A binder for this site on a carrier domain-containing protein has to cover a hydrophobic patch while accommodating the polar groups around it. Phenylalanine, leucine, methionine and valine offer surface to bury, but beside them lie serines and charged residues, which need new partners wherever they lose their water. The structures and binding effects described here are computed predictions, and none is an experimental result.

The target sequence is: MSTQTVTDTEAEVIAWLKENRDAQVEGIKEKNLIEERILDSMQFLDFIMFLGELVGRDVSTAITVDDLRTVDAIVNFVQVQR

The starting design, a minibinder of 79 residues, is: SMLFEIYEKRKEIIEEAIEEGSGDLPYLDEVFIYLYISILGDEEARKKLEKAAEYLENKEDKDEVDEMLLKLVKEVLSQ

Predicted structure:
């Protein structure tokens, strides 16, 4: 469950980012999503709502900026919250 | 949550900017990103908001979008 579930979660996150931020997705695992402005002000909350869907509940009060900086941090947050 | 409240306020401000023909949509986007990140607890983003509030307060000939944005920034900073 652990390693395979982590890989599945990562793929879901990357797929969402590719679908919503097509032009900036190359090398996404190596990017700081906050510093590089990968998400605009409309997509920011859409992404947090998407993460809530992965977790199975609203995560907007639990998530921190550090949880959002990288794909690896995002995946860890989702796995811890599930 | 406060994030969702800010998101809804963004819609109002963007609609007003479109109605007024405001051309500074990139600035609005940047300030909203700092609003979200500040709410998530980031001190650097909070400092950016303080500078935005100072800029907006000192801006002459503020339009309605400027006033709406300044009010929202001040509200978040008061948290």
């Amino acid at each position: 469950m652990s390693t395979q579930t982590v890989t599945d979660t990562e793929a879901e996150v990357i797929a969402w980012l590719k679908e919503n931020r097509d032009a900036q997705v190359e090398g996404i695992k190596e990017k700081n999503l906050i510093e590089e402005r990968i998400l605009d002000s409309m997509q920011f909350l859409d992404f947090i709502m998407f993460l809530g869907e992965l977790v199975g509940r609203d995560v907007s009060t639990a998530i921190t900026v550090d949880d959002l900086r990288t794909v690896d941090a995002i995946v860890n947050f989702v796995q811890v919250q599930r | 949550s406060m994030l969702f409240e800010i998101y809804e306020k963004r819609k109002e401000i963007i609609e007003e900017a479109i109605e007024e023909g405001s051309g500074d949509l990139p600035y609005l986007d940047e300030v909203f990103i700092y609003l979200y990140i500040s709410i998530l607890g980031d001190e650097e983003a909070r400092k950016k908001l303080e500078k935005a509030a100072e800029y907006l307060e000192n801006k002459e000939d503020k339009d309605e979008v400027d006033e709406m944005l300044l009010k929202l920034v001040k509200e978040v900073l008061s948290q």

On the binder's first helix, Leu3, Phe4 and Tyr7 gather around target Leu45, and Arg10 hydrogen-bonds to target Ser41. The second helix engages the same serine through Asp29 and Tyr36, and covers target Phe44 with Ile33, Tyr36, Ile37 and Leu40. In the following loop, Asp42 pairs with target Arg69. Throughout, residues belong to the binder unless marked as the target's. Each trial mutates the template, meaning the best design so far, and a mutation is kept only if its variant becomes the new template.

From what the model says, the first mutation, D29L, likely diminishes binding greatly. Asp29 hydrogen-bonds to both the backbone and the side chain of target Ser41, despite lying near the like charge of target Asp40. Leucine removes that repulsion but cannot form these bonds, and the variant has no reliable placement on the target. The bonds appear to be worth more than the repulsion costs.

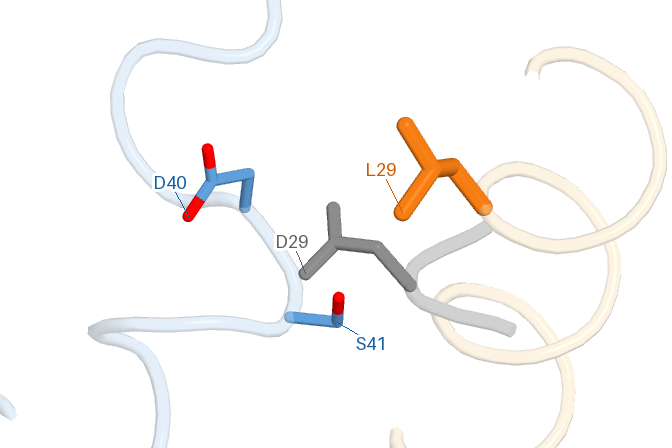
D29L is shown with the old side chain in gray, the new one in orange, and target Asp40 and Ser41 in blue. Here and below, any dashes link polar atoms that lie close in one sampled model; the discussion ignores those that don't recur across predictions.

In the event of I33L, predicted affinity for the target increases. Leucine touches the same target residues as isoleucine, namely Asp40, Ser41 and Phe44. Nearby, Ile37 now reaches target Ile34 and Leu40 gains a main-chain hydrogen bond with target Val65, while Asp29 loses some packing against target Ser41. Moving the side-chain branch outward may let the second helix settle more comfortably. This variant becomes the template.

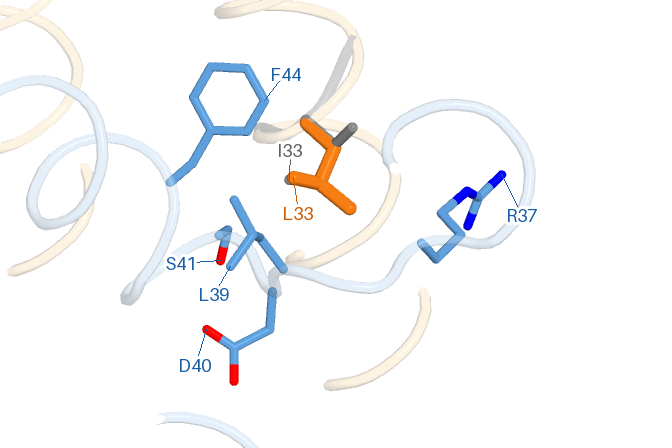
I33L is shown with target Arg37, Leu39, Asp40, Ser41 and Phe44.

With L3P in place, modelled binding is much weaker than for the template. Leu3, which in this template rests against target Ser60, gives way to a residue with little reach and a constrained backbone, and no dependable complex emerges. Either the lost bulk or a disturbed start to the first helix could be responsible.

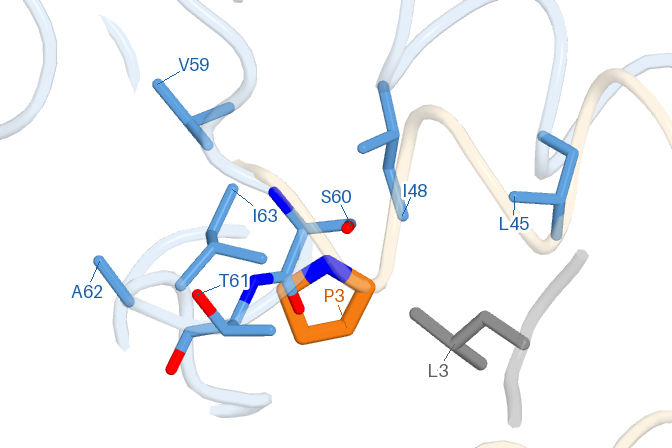
L3P is overlaid on the template's pose, near target Leu45, Ile48 and Ser60.

Of the template and the F4N variant, the better predicted binder is the template. The Phe4 ring spans target Leu45, Met49 and Ser60, whereas asparagine only grazes that leucine, and Tyr36 loses its contact with it. A small amide seems a poor cover for this largely nonpolar surface.

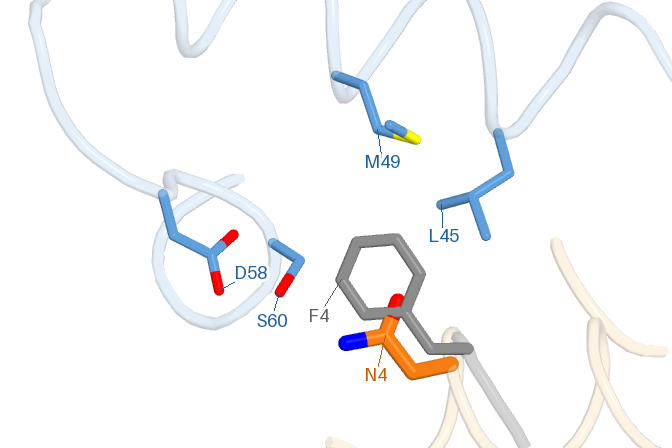
F4N is shown with target Leu45, Met49, Asp58 and Ser60.

The D42G variant is assessed next, and its computed binding is far weaker than the template's. Asp42 lies against target Val65 and forms a salt bridge with target Arg69. Glycine does neither, and only brushes target Ser60 and Thr61 as the binder shifts. Asp29 now pairs with target Arg37, while Phe4 leaves target Leu45 and Met49. The loop aspartate may therefore help hold the whole binder in register.

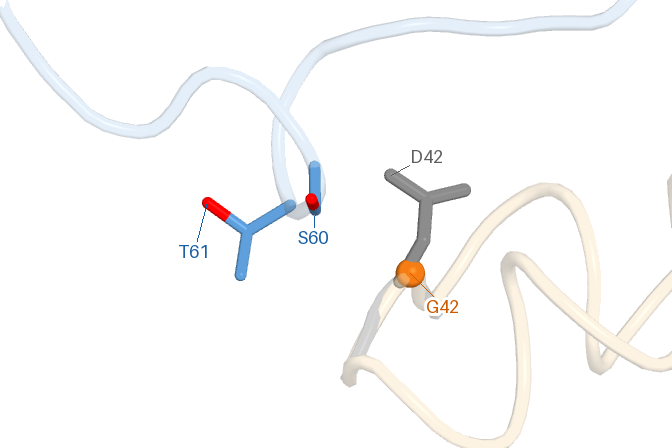
D42G is shown with target Ser60 and Thr61, the template overlaid on the variant's pose.

According to the model, R10W likely diminishes binding sharply. Like arginine, tryptophan hydrogen-bonds to target Ser41 and lies against it and target Met42. However, Tyr36 loses its bond to that serine's backbone. The rigid indole may disturb the neighbouring polar contacts, although so small a change hardly explains the size of the loss.

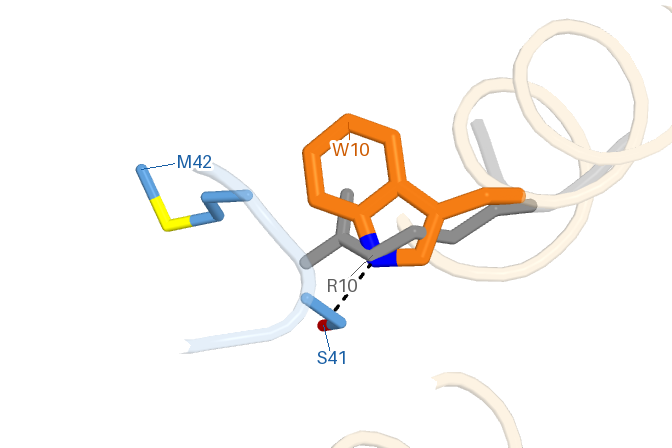
R10W is shown with target Ser41 and Met42.

When I14F and E44K are made together, affinity is expected to increase. Ile14, on the first helix, has no lasting target contact, and phenylalanine only just reaches target Ser41. Position 44, on the third helix, has no stable partner before or after the charge reversal. The contacts do not explain the gain, and neither mutation can be credited alone. Both pass into the template.

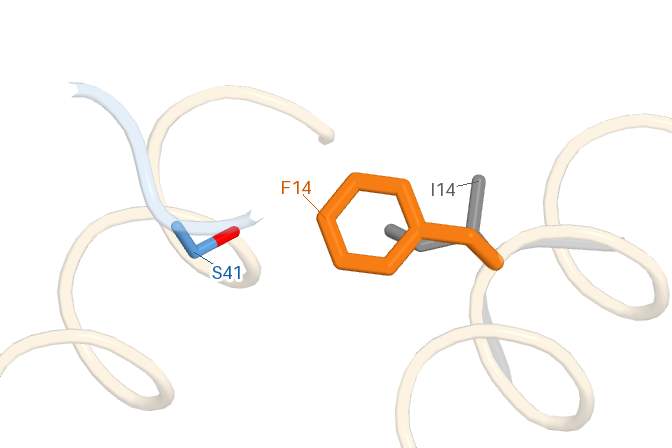
I14F is shown with target Ser41.

With F4R and Y7R in place, predicted binding is far weaker than for the template. Arg7 turns the tyrosine's hydrogen bond with target Asp46 into a salt bridge and stays on target Leu45, but no longer covers target Met42. Arg4 trades the ring's packing for glancing contact with target Met49 and Asp58. The new ion pair apparently cannot replace the aromatic surface, though the two mutations' effects are not separated.

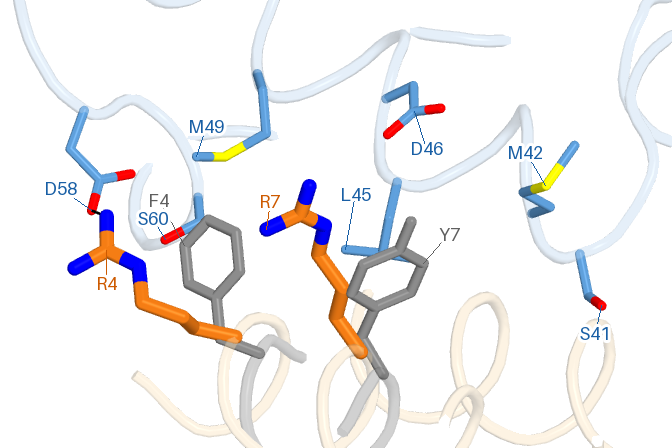
F4R and Y7R are shown with target Met42, Leu45, Asp46, Met49 and Asp58.

Between the template and the variant carrying S1A and R10K, the model prefers the template by a wide margin. In the template, Ser1 hydrogen-bonds to target Ser60 and Arg10 to target Ser41, while the variant cannot be placed with confidence. Alanine lacks the hydroxyl, and lysine keeps the charge without the flat guanidinium group. Either difference could matter.

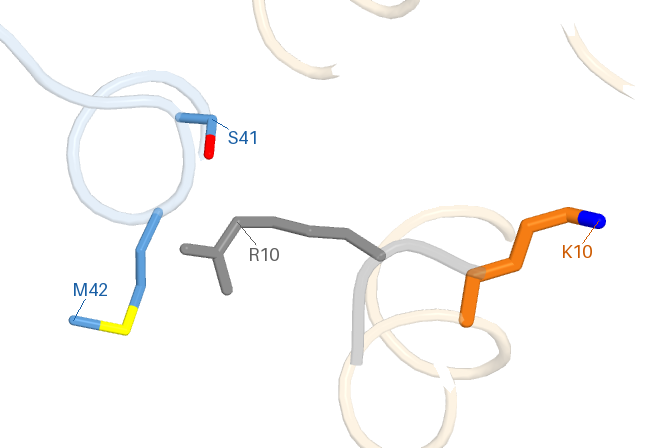
R10K is overlaid on the template's pose, beside target Ser41 and Met42.

For the R10I variant, computed binding is weaker than that of the template. Isoleucine stays against target Met42 but gives up target Ser41. Tyr7 loses its bond to target Asp46, and Phe4 and Leu33 come away from target Ser60 and Phe44, respectively. New packing, of Phe14 on target Met42 and Phe32 on target Ser41, may soften the loss.

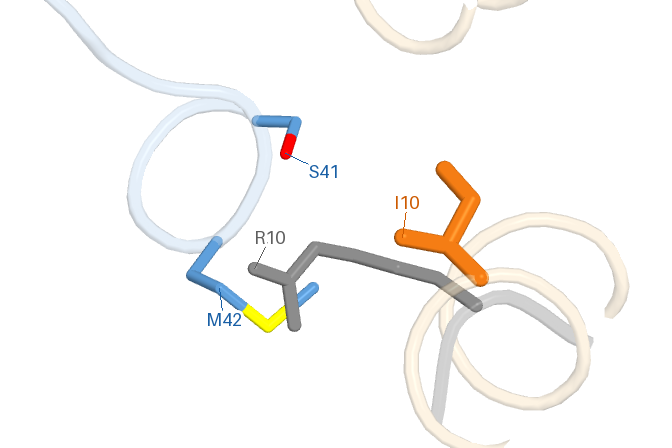
R10I is shown with target Ser41 and Met42.

From what the model says, L3V likely diminishes binding severely. Valine is still hydrophobic, yet replacing the leucine that meets target Ser60 leaves the binder without a well-defined position. Valine and proline are both shorter than leucine and less suited to a helix, so either reach or helix stability could account for both results.

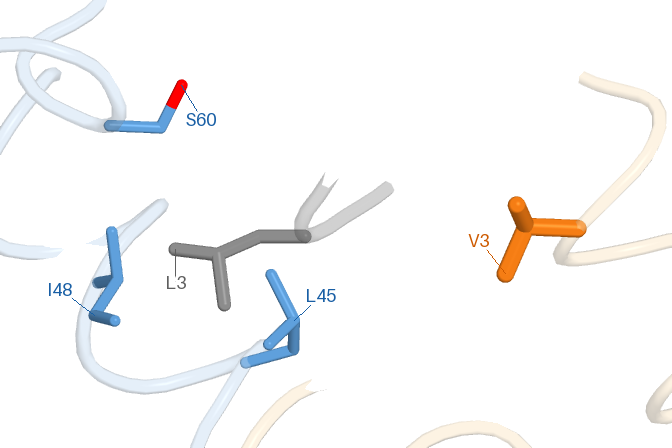
L3V is overlaid on the template's pose, near target Leu45, Ile48 and Ser60.

In the event of L3G with I37L, predicted affinity falls steeply. Leu37 preserves the isoleucine's contacts with target Ile34 and Phe44. Gly3 loses target Ser60 and merely skims target Leu45, and Phe4 loses its packing on target Leu45, Met49 and Ser60. This pattern and the earlier mutations of Leu3 cast suspicion on the glycine, but I37L is not tested alone.

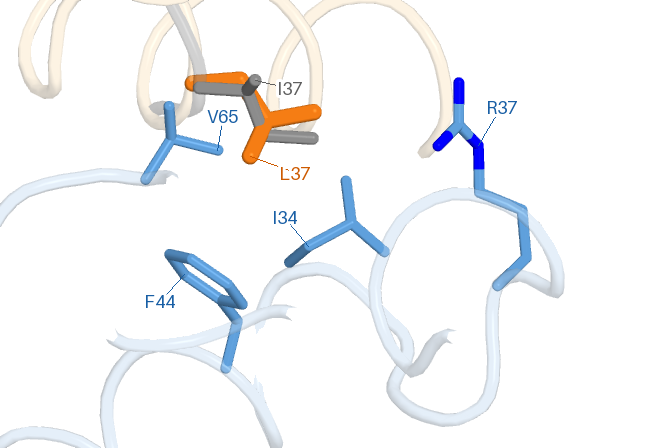
I37L is shown with target Ile34, Arg37, Phe44 and Val65.

With R10Y and Y36V in place, modelled binding is much weaker than for the template. Both original residues hydrogen-bond to target Ser41, and Tyr36 also lays its ring on target Phe44 and Leu45. The variant yields no trustworthy pose. Valine has neither the hydroxyl nor the ring, but other replacements of Arg10 are costly on their own, so the blame cannot be apportioned.

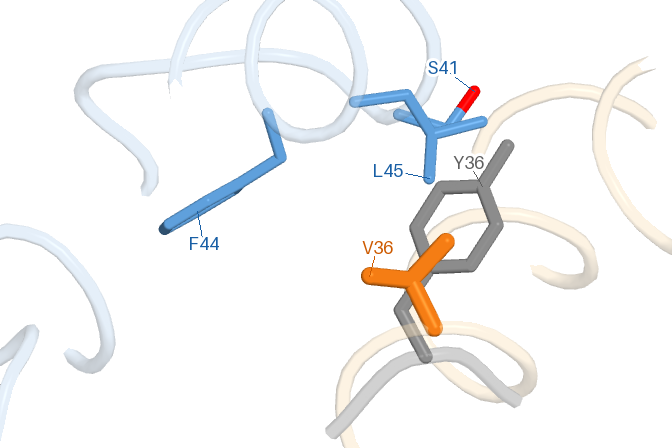
Y36V is shown with target Ser41, Phe44 and Leu45.

Of the template and the variant with R10M and L33Y, the template is predicted to bind better. Methionine retains the arginine's packing on target Ser41 and Met42 without its hydrogen bond. Tyr33 stays on target Phe44 but leaves target Asp40 and Ser41, touching target Arg37 and bonding to the backbone of target Ile34. Tyr7 also loses its bond to target Asp46, and Tyr36 its contact with target Leu45. These losses seem to outweigh the gains, which include Phe14 meeting target Met42.

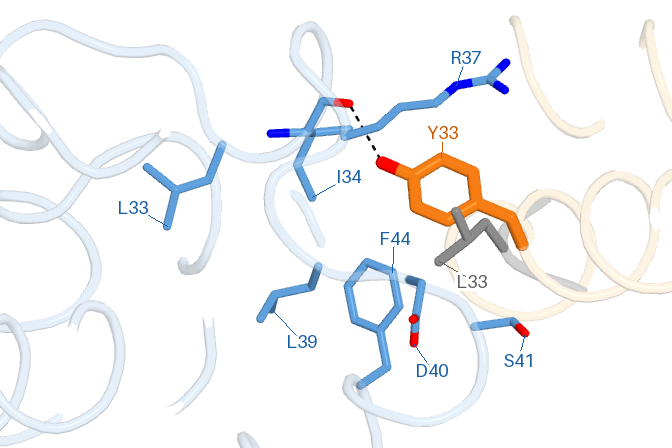
L33Y is shown with target Ile34, Arg37, Asp40, Ser41 and Phe44.

The Y34D variant comes next, and its computed binding is stronger than the template's. Tyr34, on the second helix, hydrogen-bonds to target Arg37 in the starting design but has no persistent partner in the template. Aspartate forms a salt bridge with that arginine, and Lys44 gains another with target Glu35. These pairs plausibly outweigh the like charges that also draw together, Asp42 with target Glu35 and Lys48 with target Arg37. Y34D joins the template.

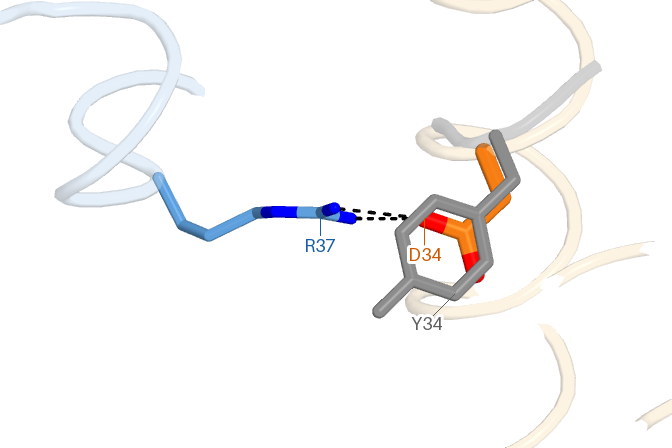
Y34D is shown with target Arg37.

By the model's account, K48T likely diminishes binding greatly. Lys48, on the third helix, sits near the positive charge of target Arg37, so a neutral residue might seem a relief. Threonine makes no lasting target contact, Asp42 moves away from target Glu35, and Tyr7 loses its bond to target Asp46. The contacts do not readily explain so large a loss.

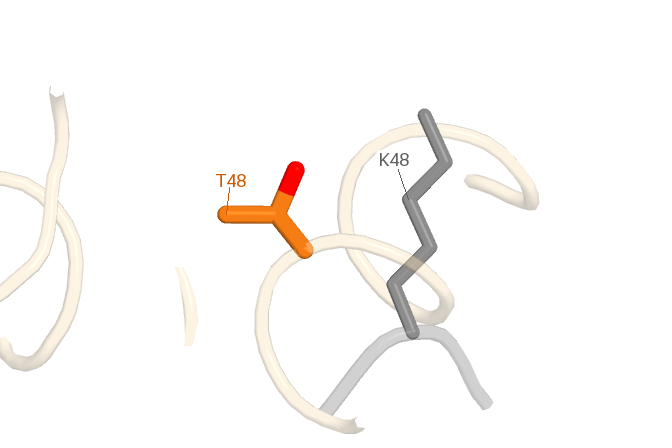
K48T is shown with the template overlaid on the variant's pose and no target residue near enough to draw.

When D42R and K44M are combined, affinity is expected to drop sharply. The mutations remove the charges that pair Asp42 with target Arg69 and Lys44 with target Glu35, and the model finds no convincing arrangement for the variant. In the template's pose, Arg42 would also face a like charge. Lost charge complementarity is a likely cause, though each mutation's share is unknown.

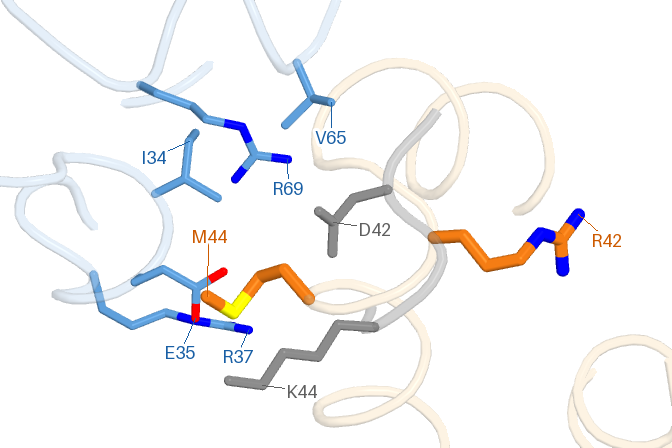
D42R and K44M are overlaid on the template's pose, near target Glu35, Val65 and Arg69.

With D42E in place, predicted binding is far weaker than for the template. Glutamate keeps the charge and adds only a methylene group, yet the contacts with target Val65 and Arg69 disappear and the binder adopts a different pose. Together with D42G, this suggests that the loop depends on aspartate's particular geometry, and that charge alone is insufficient.

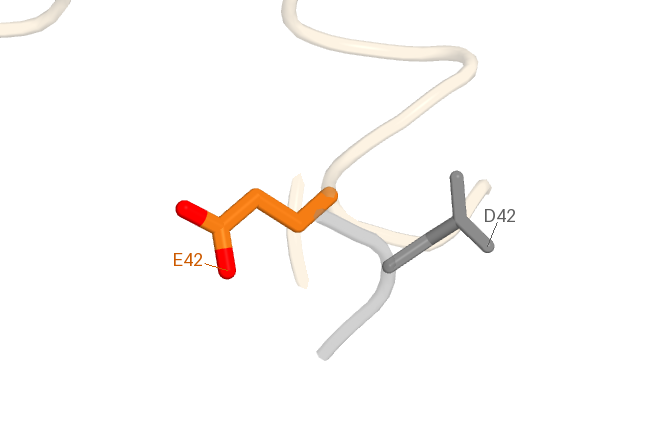
D42E is shown with the template overlaid on the variant's pose and no target residue within drawing range.

Between the template and the variant carrying Y36F and D42P, the better modelled binder is the template, by far. Phenylalanine lacks the hydroxyl that bonds to the backbone of target Ser41, and proline cannot pair with target Arg69. No credible pose results. Since other replacements of Asp42 are damaging alone, this trial does not establish the value of the hydroxyl.

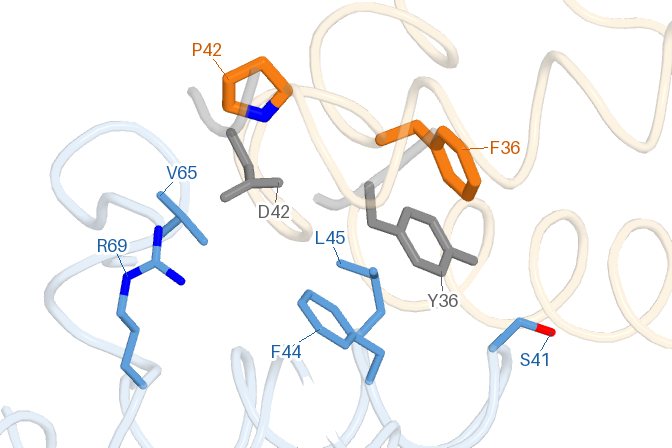
Y36F and D42P are overlaid on the template's pose, with target Ser41, Phe44, Leu45, Val65 and Arg69.

The best design overall carries I14F, I33L, Y34D and E44K. It is predicted to bind far better than the starting design, and its interface is modelled with confidence.

Its sequence is: SMLFEIYEKRKEIFEEAIEEGSGDLPYLDEVFLDLYISILGDEKARKKLEKAAEYLENKEDKDEVDEMLLKLVKEVLSQ

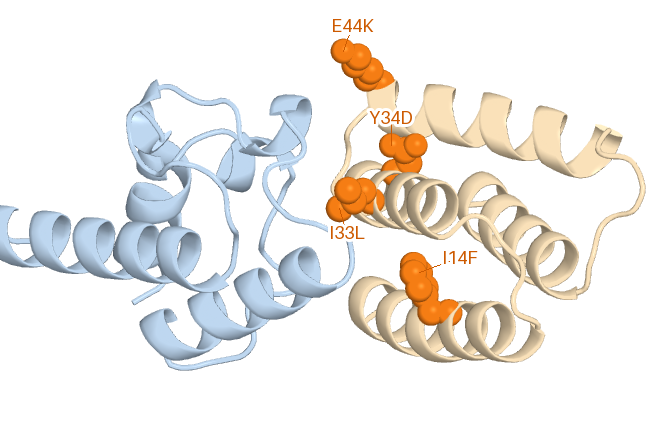
The final complex is shown with the target in pale blue, the binder in pale orange, and the side chains that differ from the start as orange spheres.

The predictions favor a binder that covers the hydrophobic patch with large nonpolar side chains. Phe4 and Tyr7 supply aromatic rings over target Met42, Leu45 and Met49, with leucine preferred beside them at position 3. Leu33, Tyr36, Ile37 and Leu40 surround target Phe44, and leucine suits position 33 better than isoleucine. Target Ser41 is best served by hydrogen bonds from Arg10, Asp29 and Tyr36. At the rim, the favored arrangement has aspartates at positions 34 and 42 facing target Arg37 and Arg69, and Lys44 facing target Glu35, although that lysine's benefit is seen only jointly with Phe14.

The predictions argue against shortening Leu3, making position 4 polar, exchanging Asp29 for a hydrophobic residue, or replacing Arg10 or Asp42, the latter even with glutamate. They also caution against removing a charge merely because a like charge lies nearby, since Asp29 and Lys48 both have such neighbours on the target and each is strongly preferred to the neutral residue tried in its place.